Nanobody design against an ABC-type transport auxiliary lipoprotein component domain-containing protein from Verrucomicrobiota

Target sequence: MNRLPASRAASLLAVALTAAGCASYQLGPVNPAIPAGQAVEVGLFQNATPLPGLAESVNASIRRELQRDGTFALATADDGDVLLTGSIDTYRRSPVSFQPRDILTVRDFEVELITRVRAAEKATGQVLLDRELTGRTTVRLGGDLASAERQALPLLANDLAKQAVALLAEGGW

Starting nanobody, numbered sequentially along the chain: EVQLVESGGGVVQPGGSLRLSCVASRIDFSLSYFAWYRQTPGNQRDWLATITSRGKTLYADSVKGRFTVSRDNAKNTVYLQMNSLRPEDTALYYCRDLTQLYWGQGTLVTVSS

Backbone model:
Amino acid sequence: MNRLPASRAASLLAVALTAAGCASYQLGPVNPAIPAGQAVEVGLFQNATPLPGLAESVNASIRRELQRDGTFALATADDGDVLLTGSIDTYRRSPVSFQPRDILTVRDFEVELITRVRAAEKATGQVLLDRELTGRTTVRLGGDLASAERQALPLLANDLAKQAVALLAEGGW
Amino acid sequence: EVQLVESGGGVVQPGGSLRLSCVASRIDFSLSYFAWYRQTPGNQRDWLATITSRGKTLYADSVKGRFTVSRDNAKNTVYLQMNSLRPEDTALYYCRDLTQLYWGQGTLVTVSS
Repeated sequence: MNRLPASRAASLLAVALTAAGCASYQLGPVNPAIPAGQAVEVGLFQNATPLPGLAESVNASIRRELQRDGTFALATADDGDVLLTGSIDTYRRSPVSFQPRDILTVRDFEVELITRVRAAEKATGQVLLDRELTGRTTVRLGGDLASAERQALPLLANDLAKQAVALLAEGGW
Repeated sequence: EVQLVESGGGVVQPGGSLRLSCVASRIDFSLSYFAWYRQTPGNQRDWLATITSRGKTLYADSVKGRFTVSRDNAKNTVYLQMNSLRPEDTALYYCRDLTQLYWGQGTLVTVSS
């Protein structure tokens, strides 16, 4: 009877030491950042580009990526700990290929979305993140330009959202 | 660019009250978050209060119960009601937009006998 309690105490001590070792491993350099499990509220992304619907696409993609990533909780109202916002400053289009028999007609182009992403802690007003990101994708012009750009929006927004959430999660240490 | 203009600062006796105003322009006010800060000479700006786009409020422990932040979306104005003022509340008070991270220019509050 007395030897079983001592054996259990030794096992608990061993587990505690192992857990402390893992915690020490995770105590490396950490930038000021968002602790894991904090609630992130996705706020206004101002659209300074001529493309309509871009702010909504970026907002939706960031919300979806936060849920997929799982490091942070997604706030559903204004009850988040961190306010994530930004400005979509530049949409850029560059030709990367042309029709085989008409070098004046673009076939494929690269699109870029240059976006400032910001995060602030609501309870302290501290700026946690203020970085410029560039989302990219390649688009085949199969019809009119407006249709091709409308089809590219989700891809641009997804690429940007992955970068934004990865940046938040890296700083979460 | 976003512009924030604070007003309502002045000289008040200990125990008195002041109401500060912050008028915002060139911003989507109803979707924006705002915060109040204060700064004494030689020190960093201290956060005091935050108000969300839906009107939820958060306060620093140092001012909770004495200060109240509010907003009027029709006037694009954020308020800070300061009650039971103390000499240590003497500072330059700033409004900040937390959505695009702009600062106002500040309004001075002096609490003295």

All structures and outcomes here were computed by a model, and none was measured in a laboratory.

1. Y33R in CDR1 with R54V in CDR2 sharply decreased predicted affinity relative to the starting design. Y33 had hydrogen-bonded to target E41 and rested against L83 and K122, while R54 had lain against target D78. The variant could not be placed reliably, and neither mutation could be blamed separately.

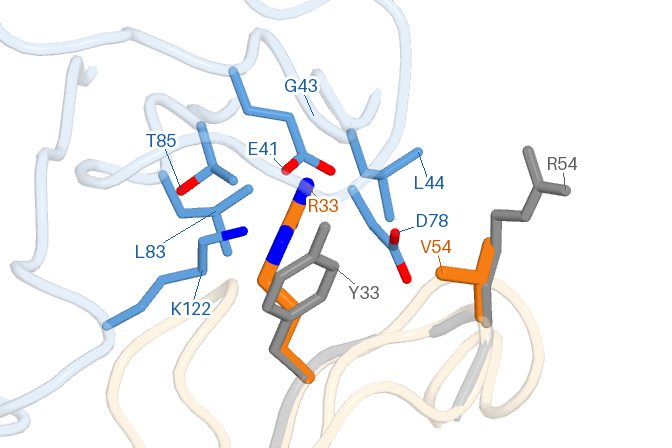
Y33R and R54V, overlaid on the earlier pose near target E41, D78, L83 and K122, with old side chains gray, new ones orange and target residues blue. Throughout, dashed lines are the polar contacts of just the one model drawn; the text goes by what most predictions agree on, which may be fewer bonds.

2. L58Y in CDR2 with Q100F in CDR3 was computed to be strongly favorable. Y58 kept the leucine's contacts with target loop residues K122 and A123. F100 traded a hydrogen bond to target R118 for packing against R118 and Q46, and framework W47 gained contact with target G125. Aromatic rings may suit the long side chains of lysine and arginine, though the credit could not be divided. This variant became the working design.

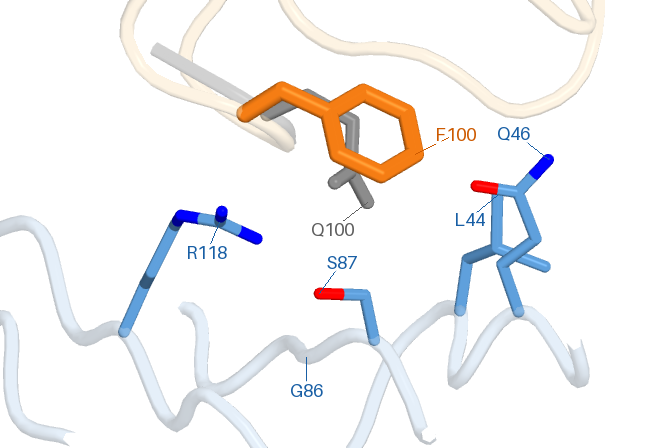
Q100F beside target L44, Q46 and R118.

3. T99S in CDR3 left predicted affinity essentially unchanged. Serine lost contact with target L44 but kept the packing and backbone hydrogen bond to strand residue T85, suggesting that threonine's methyl group was dispensable. The mutation was not kept.

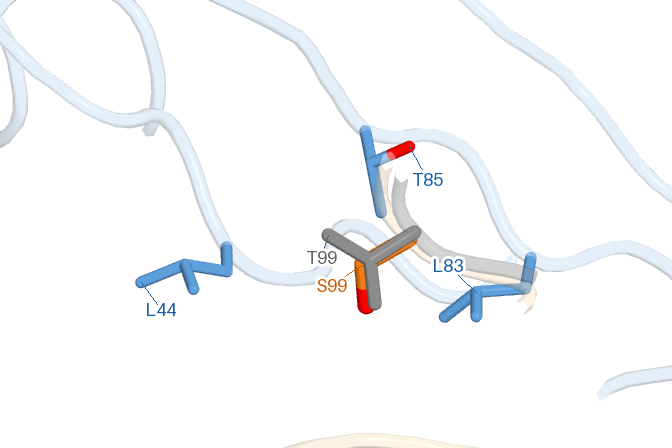
T99S near target L44, L83 and T85.

4. Combining R54K with R96V in CDR3 greatly decreased predicted affinity. Lysine lay against target D78 as arginine had, while valine lost R96's faint contact with target G125 and V127. These small differences did not explain the result, and both arginines stayed.

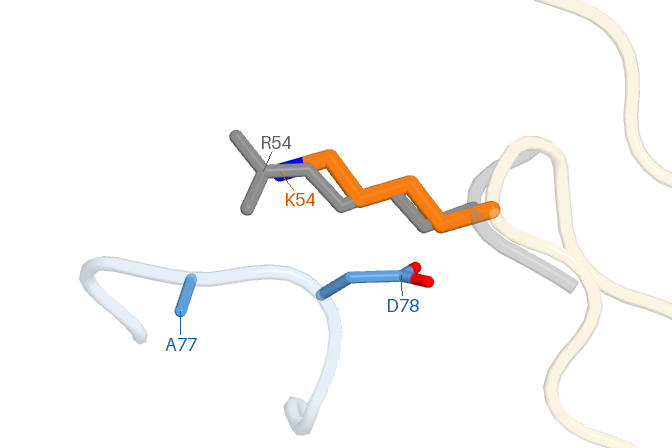
R54K beside target A77 and D78.

5. Y33N alone was computed to be highly unfavorable. Tyrosine had hydrogen-bonded to target E41 and D78 and covered L83 and K122, whereas asparagine only grazed the last two. The short, neutral amide apparently offered nothing in place of the ring and hydroxyl, so it was rejected.

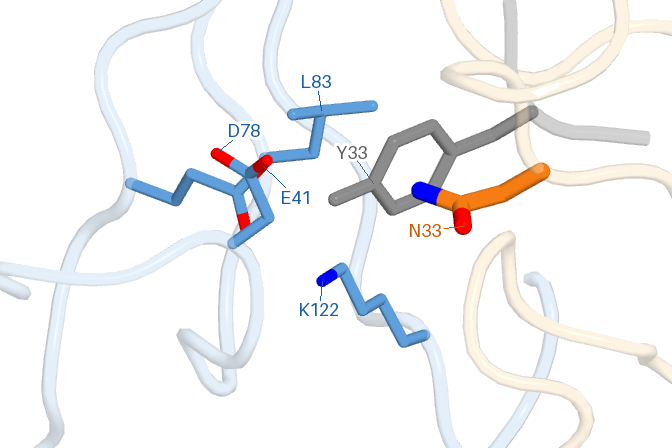
Y33N among target E41, D78, L83 and K122.

6. With K56H in CDR2 and L101I in CDR3, predicted affinity decreased steeply. Lysine had brushed target D78 and D79, and histidine brushed only D78. Isoleucine kept target R118 and V127 but lost D130. Less positive charge near the acidic loop or a poorer fit at 101 could have been responsible, and both mutations were dropped.

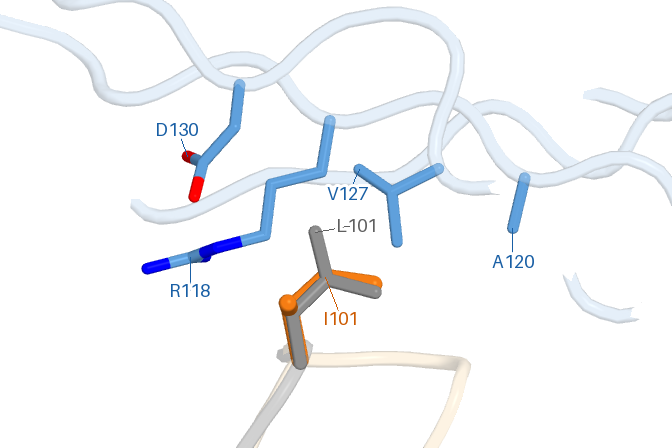
L101I near target R118, V127 and D130, with the old binder overlaid on the new pose.

7. T99F with F100Y was computed to be unfavorable. F99 kept the backbone bond to target T85 and exchanged L44 for G43 and L83. Y100 no longer packed against target R118 but bonded to it through its own backbone, touched Q46 and G86, and hydrogen-bonded to the L44 backbone. The new contacts did not account for the decrease, and the working design stood.

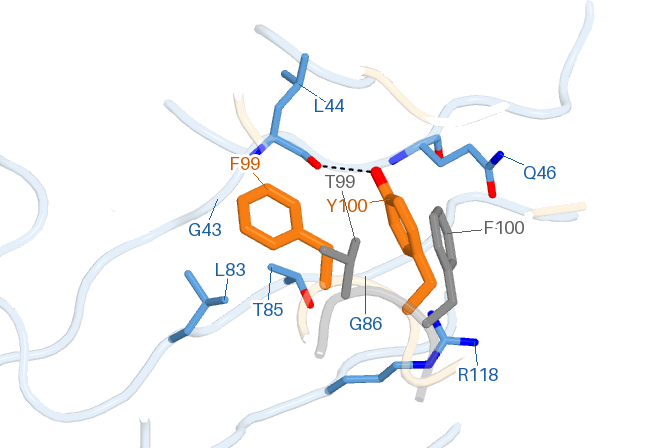
T99F and F100Y near target L44, Q46, T85 and R118.

8. Predicted affinity decreased with T50I in CDR2 and L98F in CDR3. Isoleucine could not reproduce T50's hydrogen bond to the target K122 backbone. F98 reached target L83, A120 and G125, where leucine had made little contact, and took up a backbone bond to T85. Despite gains in CDR1, T99 lost its hold on target T85 and Y58 left A123. The larger ring may have displaced its neighbor, but either mutation could have been costly, and neither was kept.

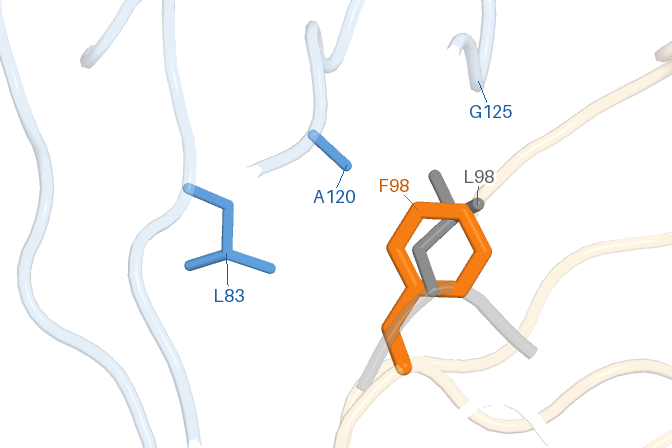
L98F beside target L83, A120 and G125.

9. L98S brought a large decrease in predicted affinity and was discarded. Leucine had only skimmed target L83 and T85, yet the serine variant had no dependable binding pose. L98 may therefore have supported the shape of CDR3, a role its target contacts would not reveal.

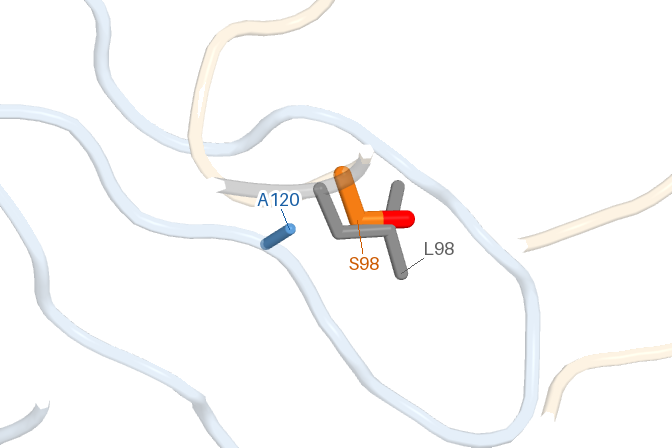
L98S near target A120, overlaid on the earlier pose.

10. Y33D increased predicted affinity. Aspartate gave up the hydrogen bonds to target E41 and D78 but kept contact with L83 and formed a salt bridge with K122. Binder T52 also lost its bond to target D78. Since the similarly sized asparagine had fared badly, the negative charge probably made the difference. The working design took on D33.

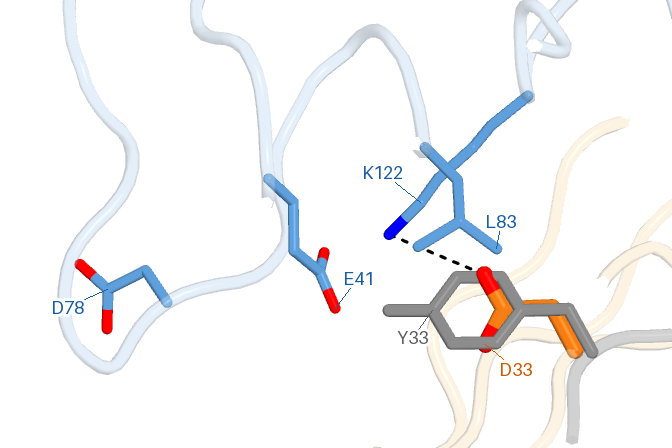
Y33D among target E41, D78, L83 and K122.

11. R54H with R96V was computed to be very unfavorable. In the updated working design, R54 formed a salt bridge with target D79, and R96 lightly touched target V127. The variant had no reliable pose and was set aside. Mostly neutral histidine would be a poor partner for D79, but R96V, shared with variant 4, could also explain both decreases.

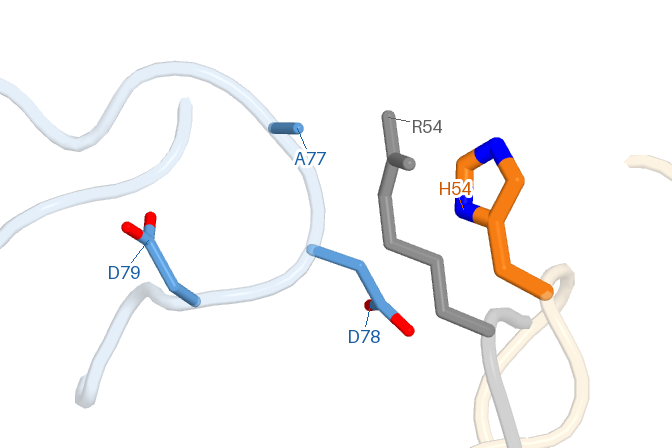
R54H beside target A77, D78 and D79.

12. S32D in CDR1 together with T99S was computed to be favorable. Position 32 had no persistent target contact before or after. S99 again held target T85 and released L44, which binder L31 now contacted. T99S had been neutral earlier, hinting at an indirect effect of D32, but the background had since changed and S32D was never tested alone. Both mutations entered the working design.

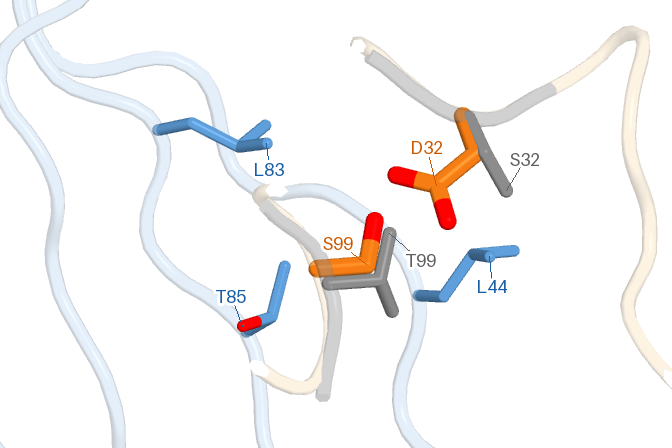
S32D and T99S, shown with target L44, L83 and T85.

13. Predicted affinity decreased markedly with S99D. Serine had sat against target T85 with a backbone hydrogen bond, whereas the aspartate variant could not be positioned with confidence. A charge was probably hard to accommodate near target L44 and L83, and serine stayed.

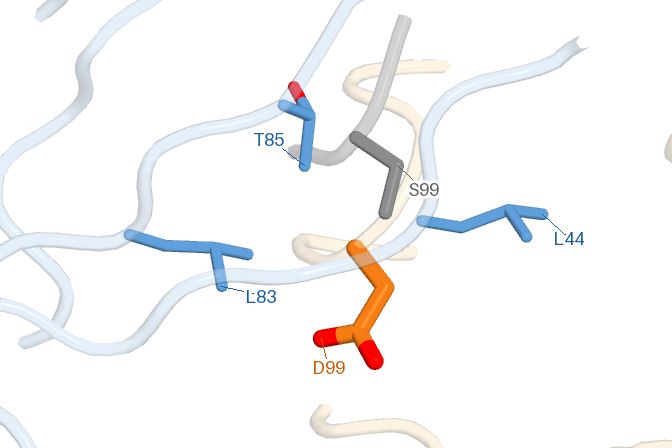
S99D near target L44, L83 and T85.

14. The CDR2 pair T50V and R54Y was computed to be strongly unfavorable. T50 had bonded to the target K122 backbone, and R54 now formed salt bridges with target E41 and D79. Valine lacks the hydroxyl and tyrosine the charge for those roles. No trustworthy pose emerged to separate their effects, and both were rejected.

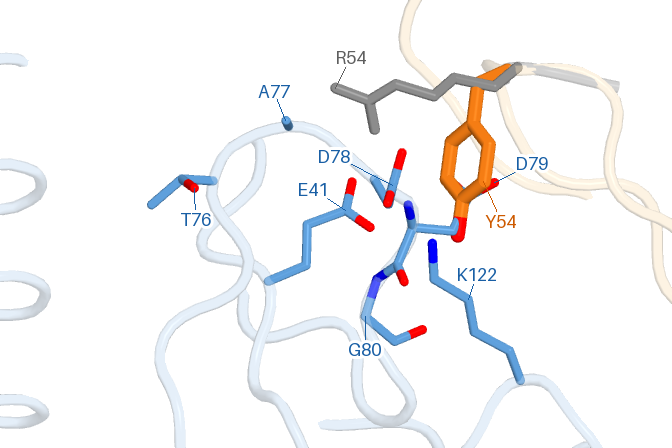
R54Y near target E41, D78 and D79, overlaid on the earlier pose.

15. R54G with S99D greatly decreased predicted affinity. Glycine replaced the salt bridges with a backbone hydrogen bond to target D78, and binder T52 lost target D79. D99 still held target T85 and added a backbone bond to R118. Because S99D had been very costly alone, this discarded variant said little about R54G itself.

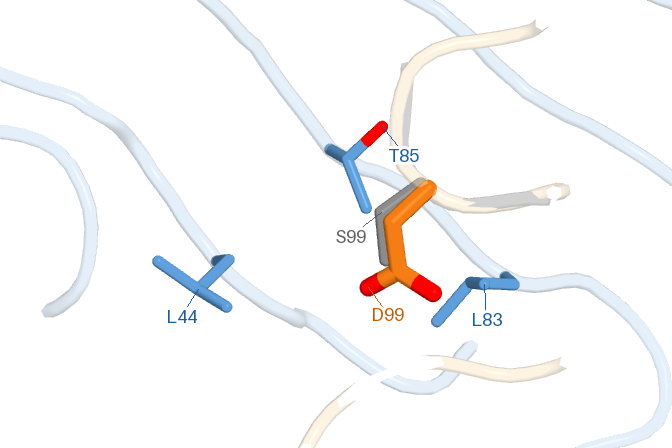
S99D with target L44, L83 and T85.

16. T52P in CDR2 was computed to be highly unfavorable. Threonine had hydrogen-bonded to target D79 and nestled against D79 and K122. Proline only grazed K122, and binder R54 lost its packing on D79. Removing the hydroxyl and constraining the backbone may both have disturbed the loop, so T52 remained.

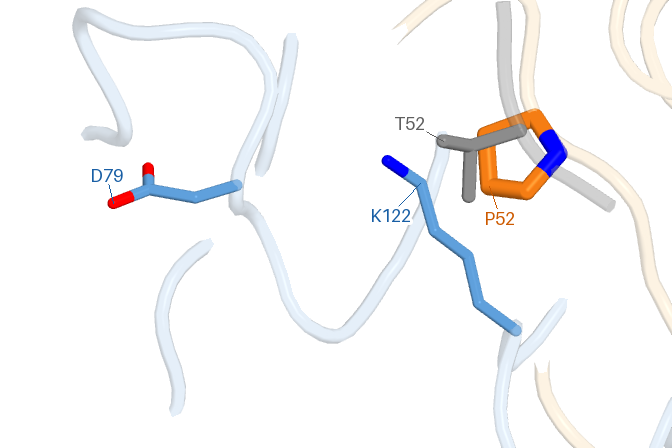
T52P beside target D79 and K122.

17. Restoring two starting residues through D33Y and S99T sharply decreased predicted affinity. Y33 regained hydrogen bonds to target E41 and D78 but gave up the K122 salt bridge. T99 recovered target L44 and added a backbone bond to R118, while binder L31 lost L44 and T52 shifted from target D79 to D78. Variants 3 and 10 suggested position 33 as the likelier cause, although this pair could not establish it. Neither reversion was kept.

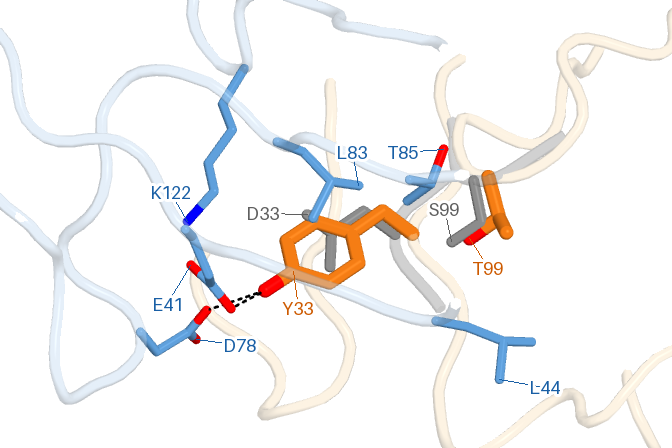
D33Y and S99T near target E41, L44, T85 and K122.

Variant 12 was the best design overall, carrying S32D, Y33D, L58Y, T99S and Q100F. Its interface was modelled with confidence, and its predicted affinity was far above that of the start.

Final sequence: EVQLVESGGGVVQPGGSLRLSCVASRIDFSLDDFAWYRQTPGNQRDWLATITSRGKTYYADSVKGRFTVSRDNAKNTVYLQMNSLRPEDTALYYCRDLSFLYWGQGTLVTVSS

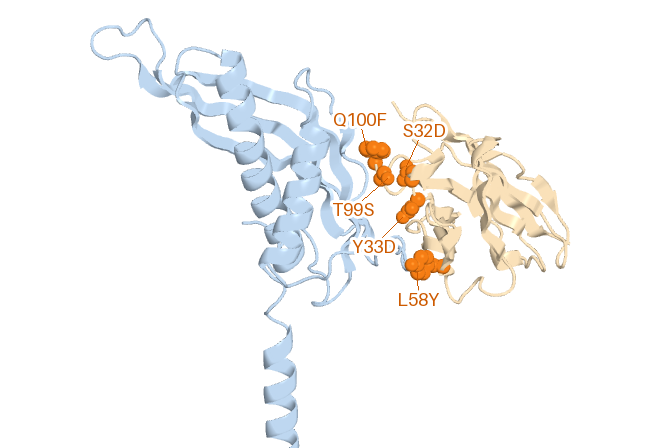
The final complex, with the target pale blue, the binder pale orange and side chains that differ from the start as orange spheres.

Around target K122, the predictions favored a negative charge at binder position 33, even with target E41 and D79 nearby, along with the hydroxyl of T50 and the ring of Y58. Framework Y37 and W47, never varied, held the adjoining target residues A123 to G125. At the target's acidic D78–D79 loop, they favored threonine at 52 and the positive R54 and K56, although those two were only ever changed alongside other residues.

Along the target's strands, the predictions favored a small, neutral residue at binder position 99 with its backbone bonded to T85, phenylalanine at 100 against L44, Q46 and R118, and leucine at 101 against R118 and V127. Binder D32, L98 and R96 appeared worth retaining despite little direct contact, with the clearest evidence for L98. The predictions argued most directly against asparagine at 33, proline at 52, serine at 98 and aspartate at 99.